# A minibinder on the strands and loops of a TIGR03067 domain

The surface covered by the binder was a patch of β-strands and adjoining loops on a TIGR03067 domain-containing protein from Gemmataceae. Aliphatic and aromatic side chains lay along the strands, while the loops carried many charged groups.

Target sequence: MLAALVALSIGYSADPPNEKEKELPEAAQKQLQKLQGKWKVVKLCAKGMEYQPAEGDRDLIAEFKGRKFSFTGVEKGEVVAIDSLADPKCLDMKCLEKGRTGVVDEGIFKLDGDTLTICFYQGEGKNRPTSFDAPKEPGTVMAVFKRVATEAKK

Starting binder, a helical design of 70 residues: MTEEERREIRALMKERIERFLAAYPAFPDLSPEKQDTLLFILFGFVAGYPDVEFTEADLREILEEILREG

Here is the predicted structure of the unmutated complex.
């Protein structure tokens, strides 16, 4: 990954700016690689409320593709920082939605096998969550995902 | 907050909900309680402006408007 950054970022070209993923430090890029792919919602929590899909409900799908994060096929954010040395690990996403474009949502994540848990603050000011407890505070959202199995070549 | 600003924020929320419904066509098959819960979690805080909160009733009203138009 570092070699690709060096080869492509030297600036020989007028290449499209879609190569912005190379702006992340190497450690963050390794974490981002682990996040890649599609994830189905197991649980959503906000404002003391909880949503869990029941048997037969159509899956709600999130996806990391490069630095882009989408939910139900709509781009929601772009990863701008990952701190894998923090506990909990930090994940910061710049909002891409109209009305909040450019706002950085400060979050935390944990990845345990095929289970991804993300919790972030979308309220006024800065208030990065310090735990994954189901939030009852305004502005805090928590999501639990399971990785969607894909036909990947080995 | 001005009336104009409030209308603009509501229009942004309506657009966000429209995009979600297009991407999740099974939404009408959910029970009304699940519909309200899901909309509130997804859109009740993500209004784009810090002084605006959308209640369950507000979001249901927007949903019904979308469905009438579609």
């Amino acid at each position: 990954m570092l070699a690709a950054l060096v080869a492509l970022s030297i600036g020989y070209s007028a290449d499209p700016p879609n190569e912005k993923e190379k702006e992340l430090p190497e450690a963050a890029q390794k974490q981002l690689q682990k996040l890649q792919g599609k994830w189905k919602v197991v649980k959503l929590c906000a404002k003391g409320m909880e949503y869990q899909p029941a048997e037969g409900d159509r899956d709600l799908i999130a996806e990391f593709k490069g630095r882009k994060f989408s939910f139900t096929g709509v781009e929601k954010g772009e990863v701008v920082a990952i701190d894998s040395l923090a506990d909990p690990k930090c994940l910061d996403m710049k909002c891409l939605e109209k009305g909040r474009t450019g706002v950085v949502d400060e979050g935390i994540f944990k990845l345990d096998g095929d289970t991804l848990t993300i919790c972030f603050y979308q309220g006024e000011g800065k208030n990065r969550p310090t735990s994954f407890d189901a939030p009852k505070e305004p502005g805090t959202v928590m999501a639990v995902f399971k990785r969607v199995a894909t036909e990947a070549k080995k | 907050m001005t009336e104009e600003e409030r209308r603009e924020i509501r229009a942004l929320m309506k657009e966000r909900i429209e995009r979600f419904l297009a991407a999740y066509p099974a939404f009408p098959d959910l029970s009304p309680e699940k519909q309200d819960t899901l909309l509130f979690i997804l859109f009740g805080f993500v209004a784009g402006y810090p002084d605006v909160e959308f209640t369950e009733a507000d979001l249901r009203e927007i949903l019904e408007e979308i469905l009438r138009e579609g």

Every structure and every effect on binding described here came from computational prediction, and none was measured. Each variant was built on the best design so far, the incumbent, and compared with it.

## The rim of the interface

Val52Ala shortened a binder loop residue that had no persistent contact with the target. The calculation strongly disfavored it. Ala52 made no lasting contact either, but the binder shifted, losing the packing of its Lys34 on target Tyr51 and its Leu38 on target Leu60. The valine may have supported the binder's own fold.

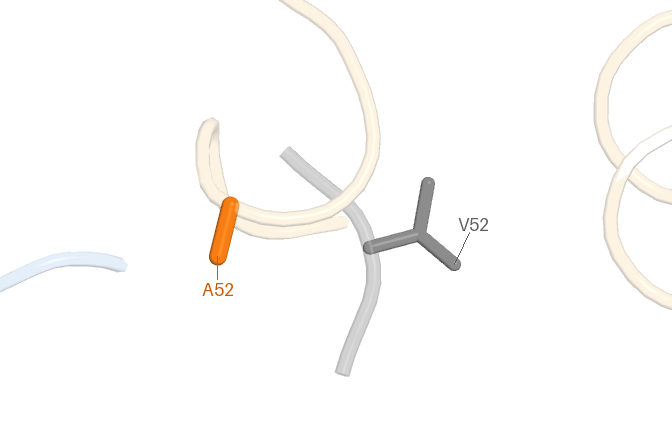
Val52Ala, with the old binder laid onto the new pose and no target residue near enough to draw; close-ups show the old side chain in gray, the new in orange and target residues in blue. In every panel, a dashed line is a polar contact in that particular model; the description keeps to bonds found in a majority of the models.

Lys34Arg altered a helix 2 residue that lay against target Tyr51 and formed a salt bridge with target Asp57. Predicted binding was reduced. Arginine kept both interactions and added a hydrogen bond to the backbone of target Gln52, but the binder moved and lost packing on target Leu60 and Thr72. In this setting, the displacement perhaps cost more than the bond returned.

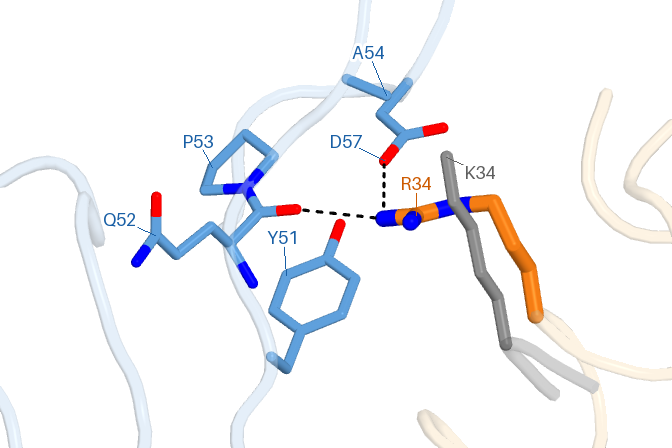
Lys34Arg with target Tyr51, Gln52, Pro53, Ala54 and Asp57.

Ala23Gln enlarged a helix 1 residue whose methyl group rested on target Thr72. The result was a large predicted loss. No reliable binding arrangement emerged, possibly because this close approach suited a small, nonpolar side chain.

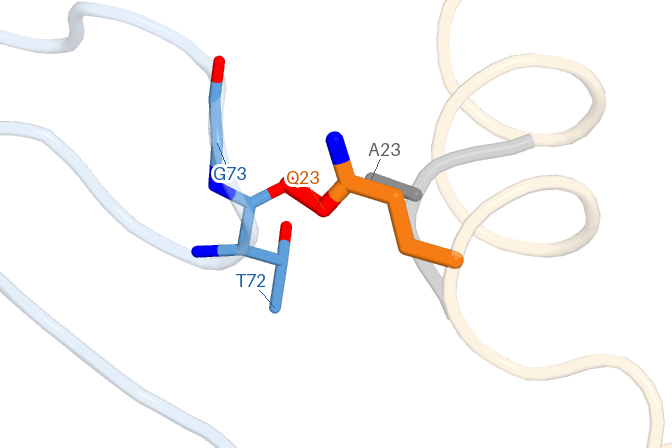
Ala23Gln with target Thr72 and Gly73.

Glu15Arg reversed a charge on helix 1, at a position without sustained target contact. This variant was predicted to bind more weakly. The arginine found no steady partner, and the contacts did not explain the loss.

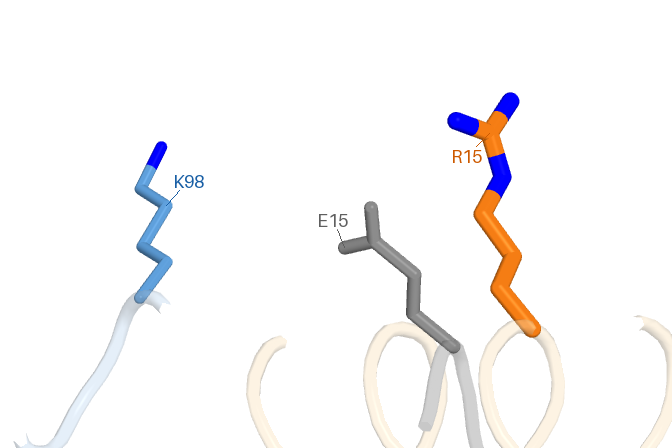
Glu15Arg with target Lys98.

## Helix 2 and the strands around target Met49

Phe40Leu removed a binder ring that lay against target Lys47 and Met49. The substitution was computed to be unfavorable. Leucine retained only the methionine contact, suggesting that it covered this surface less well than an aromatic ring.

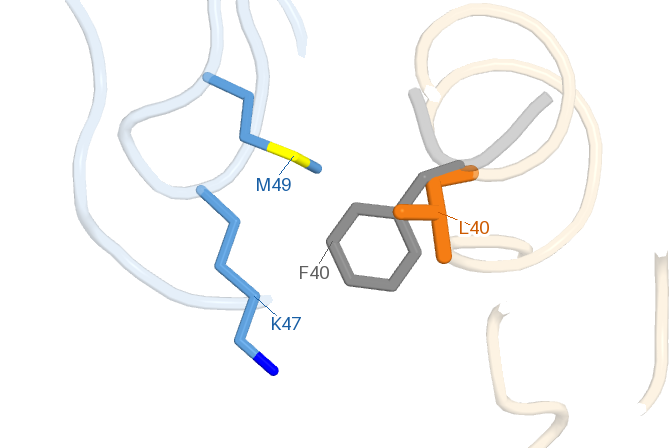
Phe40Leu with target Lys47 and Met49.

Ile41Leu/Glu53Gln changed two binder residues: Ile41 nestled among target Leu44, Ala46, Met49, Glu50 and Tyr51, while Glu53 only grazed target Lys47. Predicted binding fell sharply, and the binder could not be placed with confidence. Altered branching at position 41 or the lost charge at 53 could have been responsible.

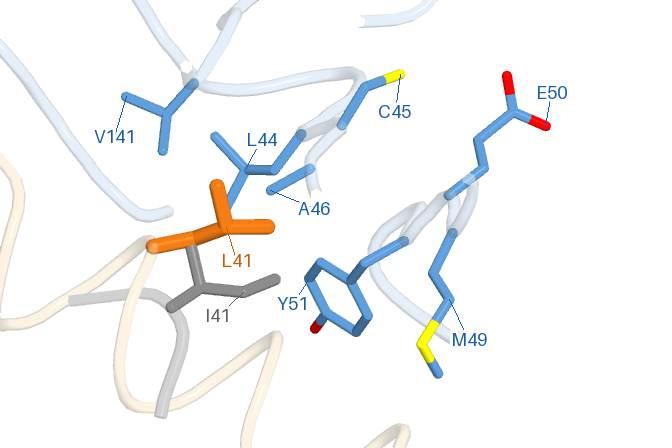
Ile41Leu with target Leu44, Cys45, Ala46, Met49, Glu50, Tyr51 and Val141.

Leu30Gln/Ile41Val made a binder loop residue beside target Asp57 polar and trimmed the same isoleucine. The pair was heavily disfavored by the calculation. The model of the complex was too uncertain to yield contacts, and this variant alone could not apportion the loss.

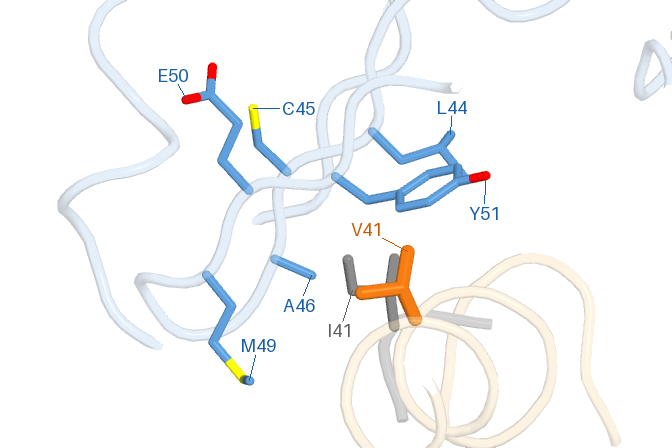
Ile41Val with target Leu44, Cys45, Ala46, Met49, Glu50 and Tyr51.

Ile41Val/Phe45Ile combined that trimming with replacement of a binder loop ring that touched target Lys47, Pro138 and Gly139. A large predicted loss followed, again without a dependable complex. Shrinking both hydrophobic side chains may have left too little surface to bury.

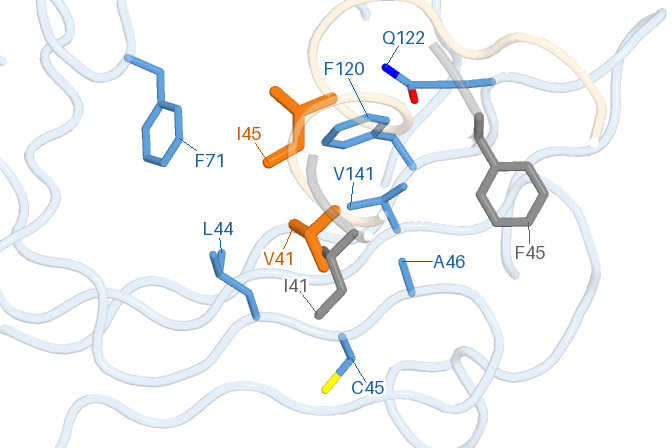
Ile41Val/Phe45Ile with target Leu44, Cys45, Ala46, Phe71, Phe120, Gln122 and Val141.

## Helix faces against target Thr72 and Tyr51

Phe20Asp put an acid in place of the helix 1 ring that covered target Leu60 and Thr72. The variant was predicted to bind far more weakly, and its position on the target became uncertain. A carboxylate probably could not replace the nonpolar packing and would have been costly to strip of water.

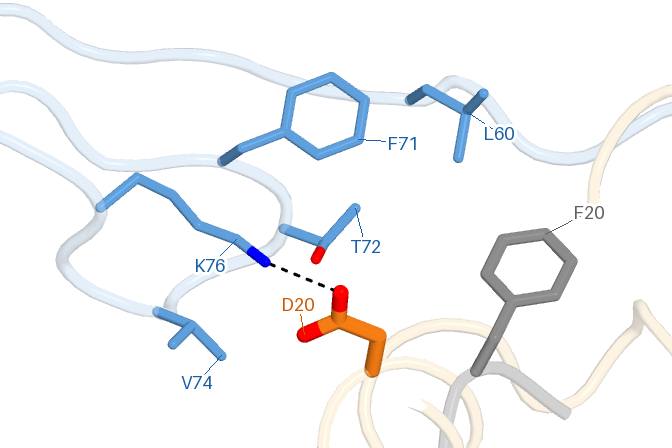
Phe20Asp with target Leu60, Phe71, Thr72, Val74 and Lys76.

Ala23Ser added a hydroxyl to the binder methyl group beside target Thr72. It was computed to be highly unfavorable, and no trustworthy complex was obtained. Since both glutamine and serine fared badly, size alone was an unlikely explanation; polarity or the loss of alanine's helix preference could account for both.

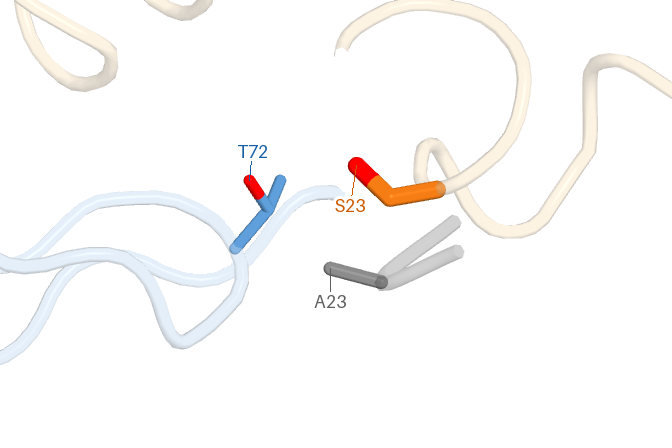
Ala23Ser with target Thr72, the variant laid onto the earlier design's pose.

Thr37Trp introduced a bulky ring where the binder's threonine met target Met49 and Tyr51. Predicted binding was greatly reduced. The model settled on no convincing arrangement, plausibly because an indole could not fit between the helix and the strand.

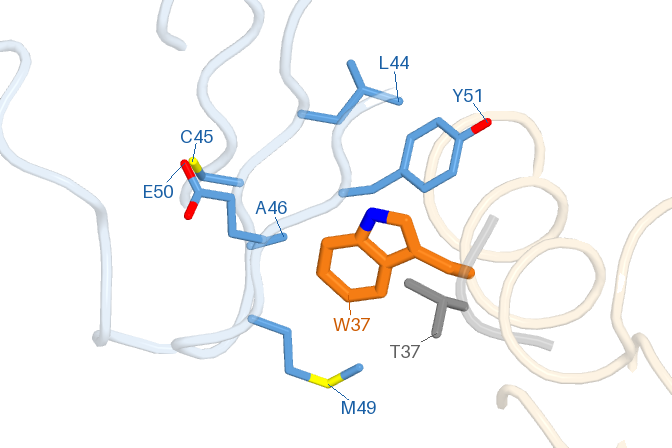
Thr37Trp with target Leu44, Cys45, Ala46, Met49, Glu50 and Tyr51.

## The approach to helix 2 and its packing face

Leu30Gln, made by itself, replaced the binder leucine that leaned on target Asp57. It gave a predicted gain and became the incumbent. Gln30 only brushed target Tyr51, but helix 1 changed partners: binder Arg19 paired with target Glu97, Arg16 hydrogen-bonded to the backbone of target Val74, and Phe20 moved from target Thr72 to Gly73. An amide probably suited this polar edge better than leucine. The result also implicated Ile41Val in the earlier loss with Leu30Gln/Ile41Val.

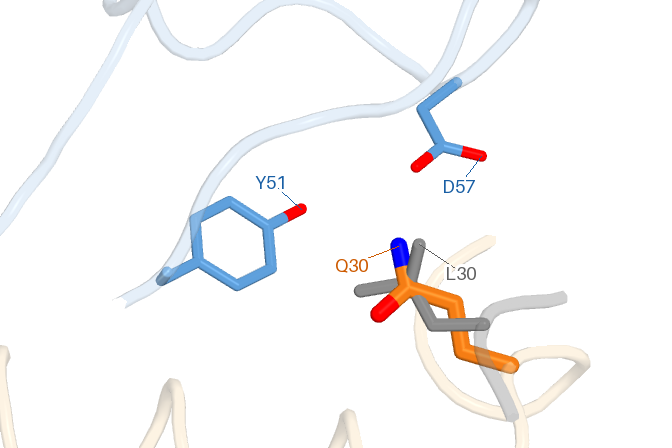
Leu30Gln with target Tyr51 and Asp57.

Lys34Arg/Ile41Val was built on this Gln30 design, in which binder Lys34 paired with target Asp57 and Ile41 contacted target Leu44, Ala46, Met49 and Glu50. The calculation disfavored the combination. Arg34 kept the salt bridge and engaged target Tyr51 through packing and a hydrogen bond, whereas Val41 no longer reached target Ala46 or Glu50. That thinner packing was a plausible cause, although neither substitution was isolated on this incumbent.

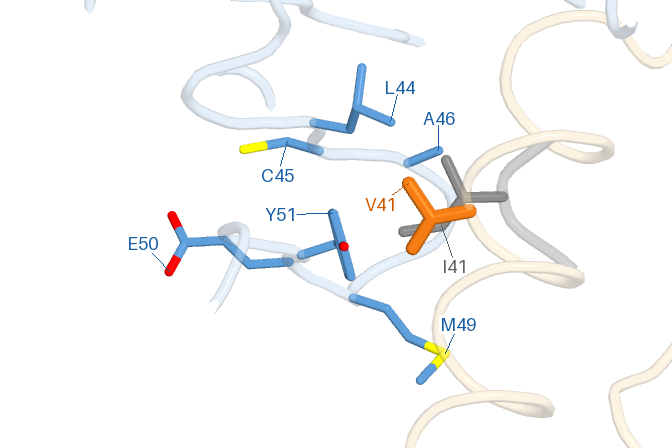
Ile41Val with target Leu44, Cys45, Ala46, Met49, Glu50 and Tyr51.

Thr37Asp/Phe45Ile altered the binder threonine on target Met49 and the phenylalanine that now lay on target Ala46 and Lys47, its backbone hydrogen-bonded to target Gln122. The predicted loss was large, and no credible complex remained. Either the new charge or the missing ring might have contributed.

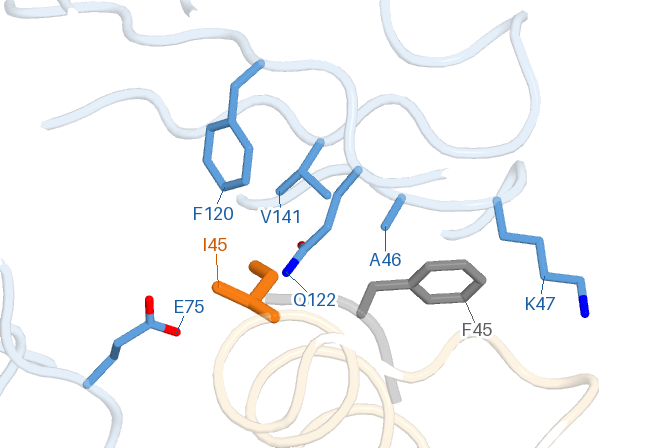
Phe45Ile with target Ala46, Lys47, Glu75, Phe120, Gln122 and Val141, the variant laid onto the earlier design's pose.

Thr37Asp alone changed just the binder's contact with target Met49. It too was predicted to bind much more weakly. Aspartate still touched the methionine, so the likely penalty was a charge held against a nonpolar side chain. This substitution could have accounted for the preceding loss, leaving the effect of Phe45Ile unresolved.

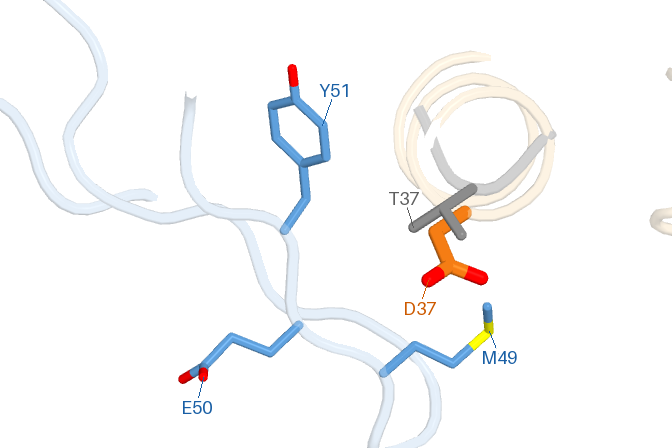
Thr37Asp with target Met49, Glu50 and Tyr51.

## Side chains around target Met49, Phe71 and Asp57

Phe40Tyr added a hydroxyl to a binder ring that, in the incumbent, contacted only target Met49. Predicted binding was reduced. Tyrosine also reached target Lys47, but helix 1 lost its links to target Glu97, Gly73 and the Val74 backbone. Those distant losses may have outweighed the local contact.

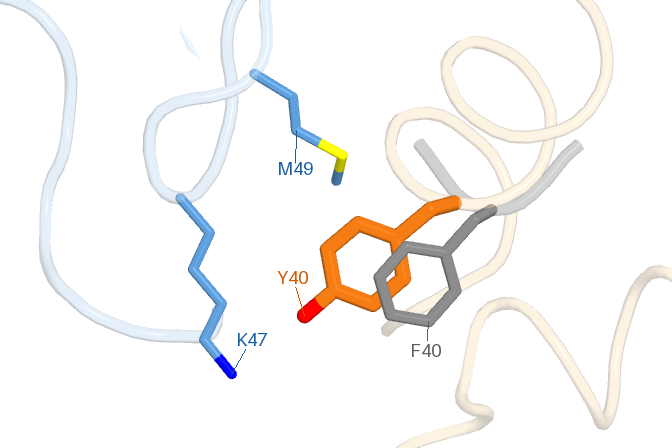
Phe40Tyr with target Lys47 and Met49.

Glu56Arg reversed the charge of a helix 3 residue that scarcely reached target Met49. This was computed to be unfavorable. Arginine settled against the methionine and binder Gln30 gained a hydrogen bond to target Tyr51, while binder Tyr24 lost one to the backbone of target Thr72. These exchanges offered no clear explanation.

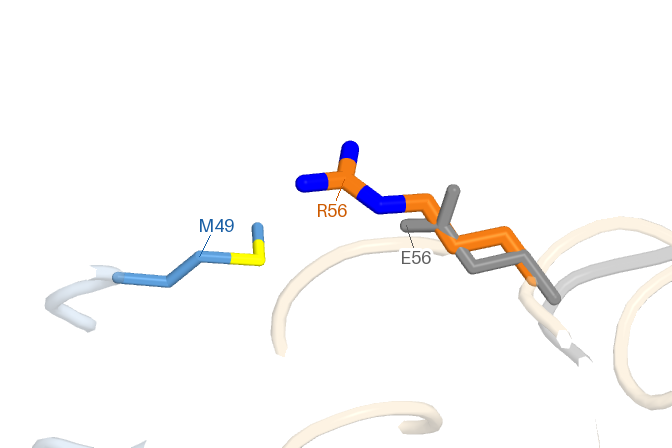
Glu56Arg with target Met49.

Leu42Ala cut back the helix 2 side chain that rested on target Phe71 and Val74. The calculation strongly disfavored it and gave no assured placement of the binder. A methyl group presumably left a gap over this hydrophobic patch.

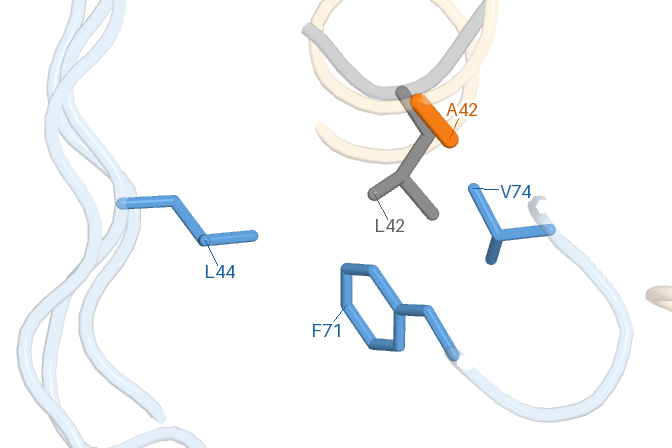
Leu42Ala with target Leu44, Phe71 and Val74, the variant laid onto the earlier design's pose.

Lys34Arg/Phe40Tyr changed both the binder lysine paired with target Asp57 and the ring on target Met49. Predicted binding was improved, and the variant became the incumbent. Arg34 kept the salt bridge, lay against target Tyr51, and hydrogen-bonded to that residue and to the backbone of target Gln52. Tyr40 spanned target Lys47 and Met49, Gln30 also hydrogen-bonded to target Tyr51, and the binder's Arg19 salt bridge and Phe20 packing on target Gly73 survived.

Each substitution had been disfavored singly, so the two may have stabilized a shared arrangement. However, Lys34Arg was never tried alone on the Gln30 design, and the credit could not be divided.

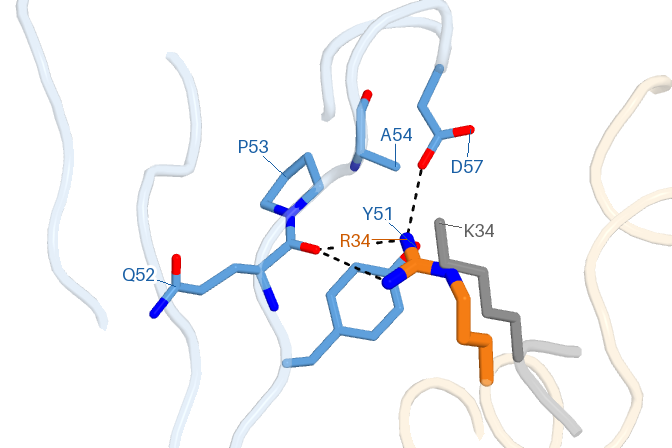
Lys34Arg with target Tyr51, Gln52, Pro53, Ala54 and Asp57.

## The interface as a whole

The best design overall carried Leu30Gln/Lys34Arg/Phe40Tyr. The calculation favored it by a wide margin over the start and modelled its interface with confidence.

Final binder sequence: MTEEERREIRALMKERIERFLAAYPAFPDQSPERQDTLLYILFGFVAGYPDVEFTEADLREILEEILREG

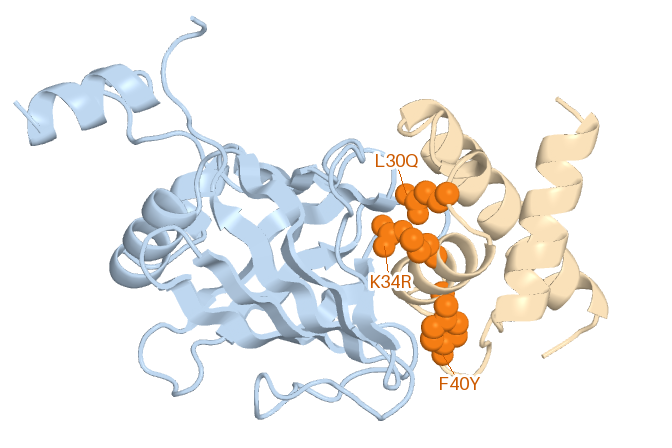
The whole final complex, with the target in pale blue, the binder in pale orange and the side chains that differ from the start as orange spheres.

The predictions favored a well-filled hydrophobic center: binder Ile41 on target Leu44, Cys45 and Ala46, Leu42 on target Phe71 and Val74, and Phe20 on target Gly73 and Val74. Close approaches suited compact, uncharged binder residues, with alanine at 23 and threonine at 37. Binder Phe45 covered target Pro138 and Gly139, although its individual importance was not established.

At the edge, the calculations favored binder Gln30 and, when accompanied by Tyr40 over target Lys47 and Met49, Arg34 reaching target Tyr51, Gln52 and Asp57. Salt bridges from binder Arg19 to target Glu97 and from binder Glu53 to target Lys47 completed the modelled rim.

The binder changes to avoid, by these predictions, were smaller side chains at 41 and 42, leucine at 40, acids at 20 and 37, a bulky ring at 37 and polar replacements at 23. Val52, Glu15 and Glu56 were also best retained despite making little or no target contact. An added contact was a poor guide by itself, and was better judged alongside what the rest of the interface kept or lost.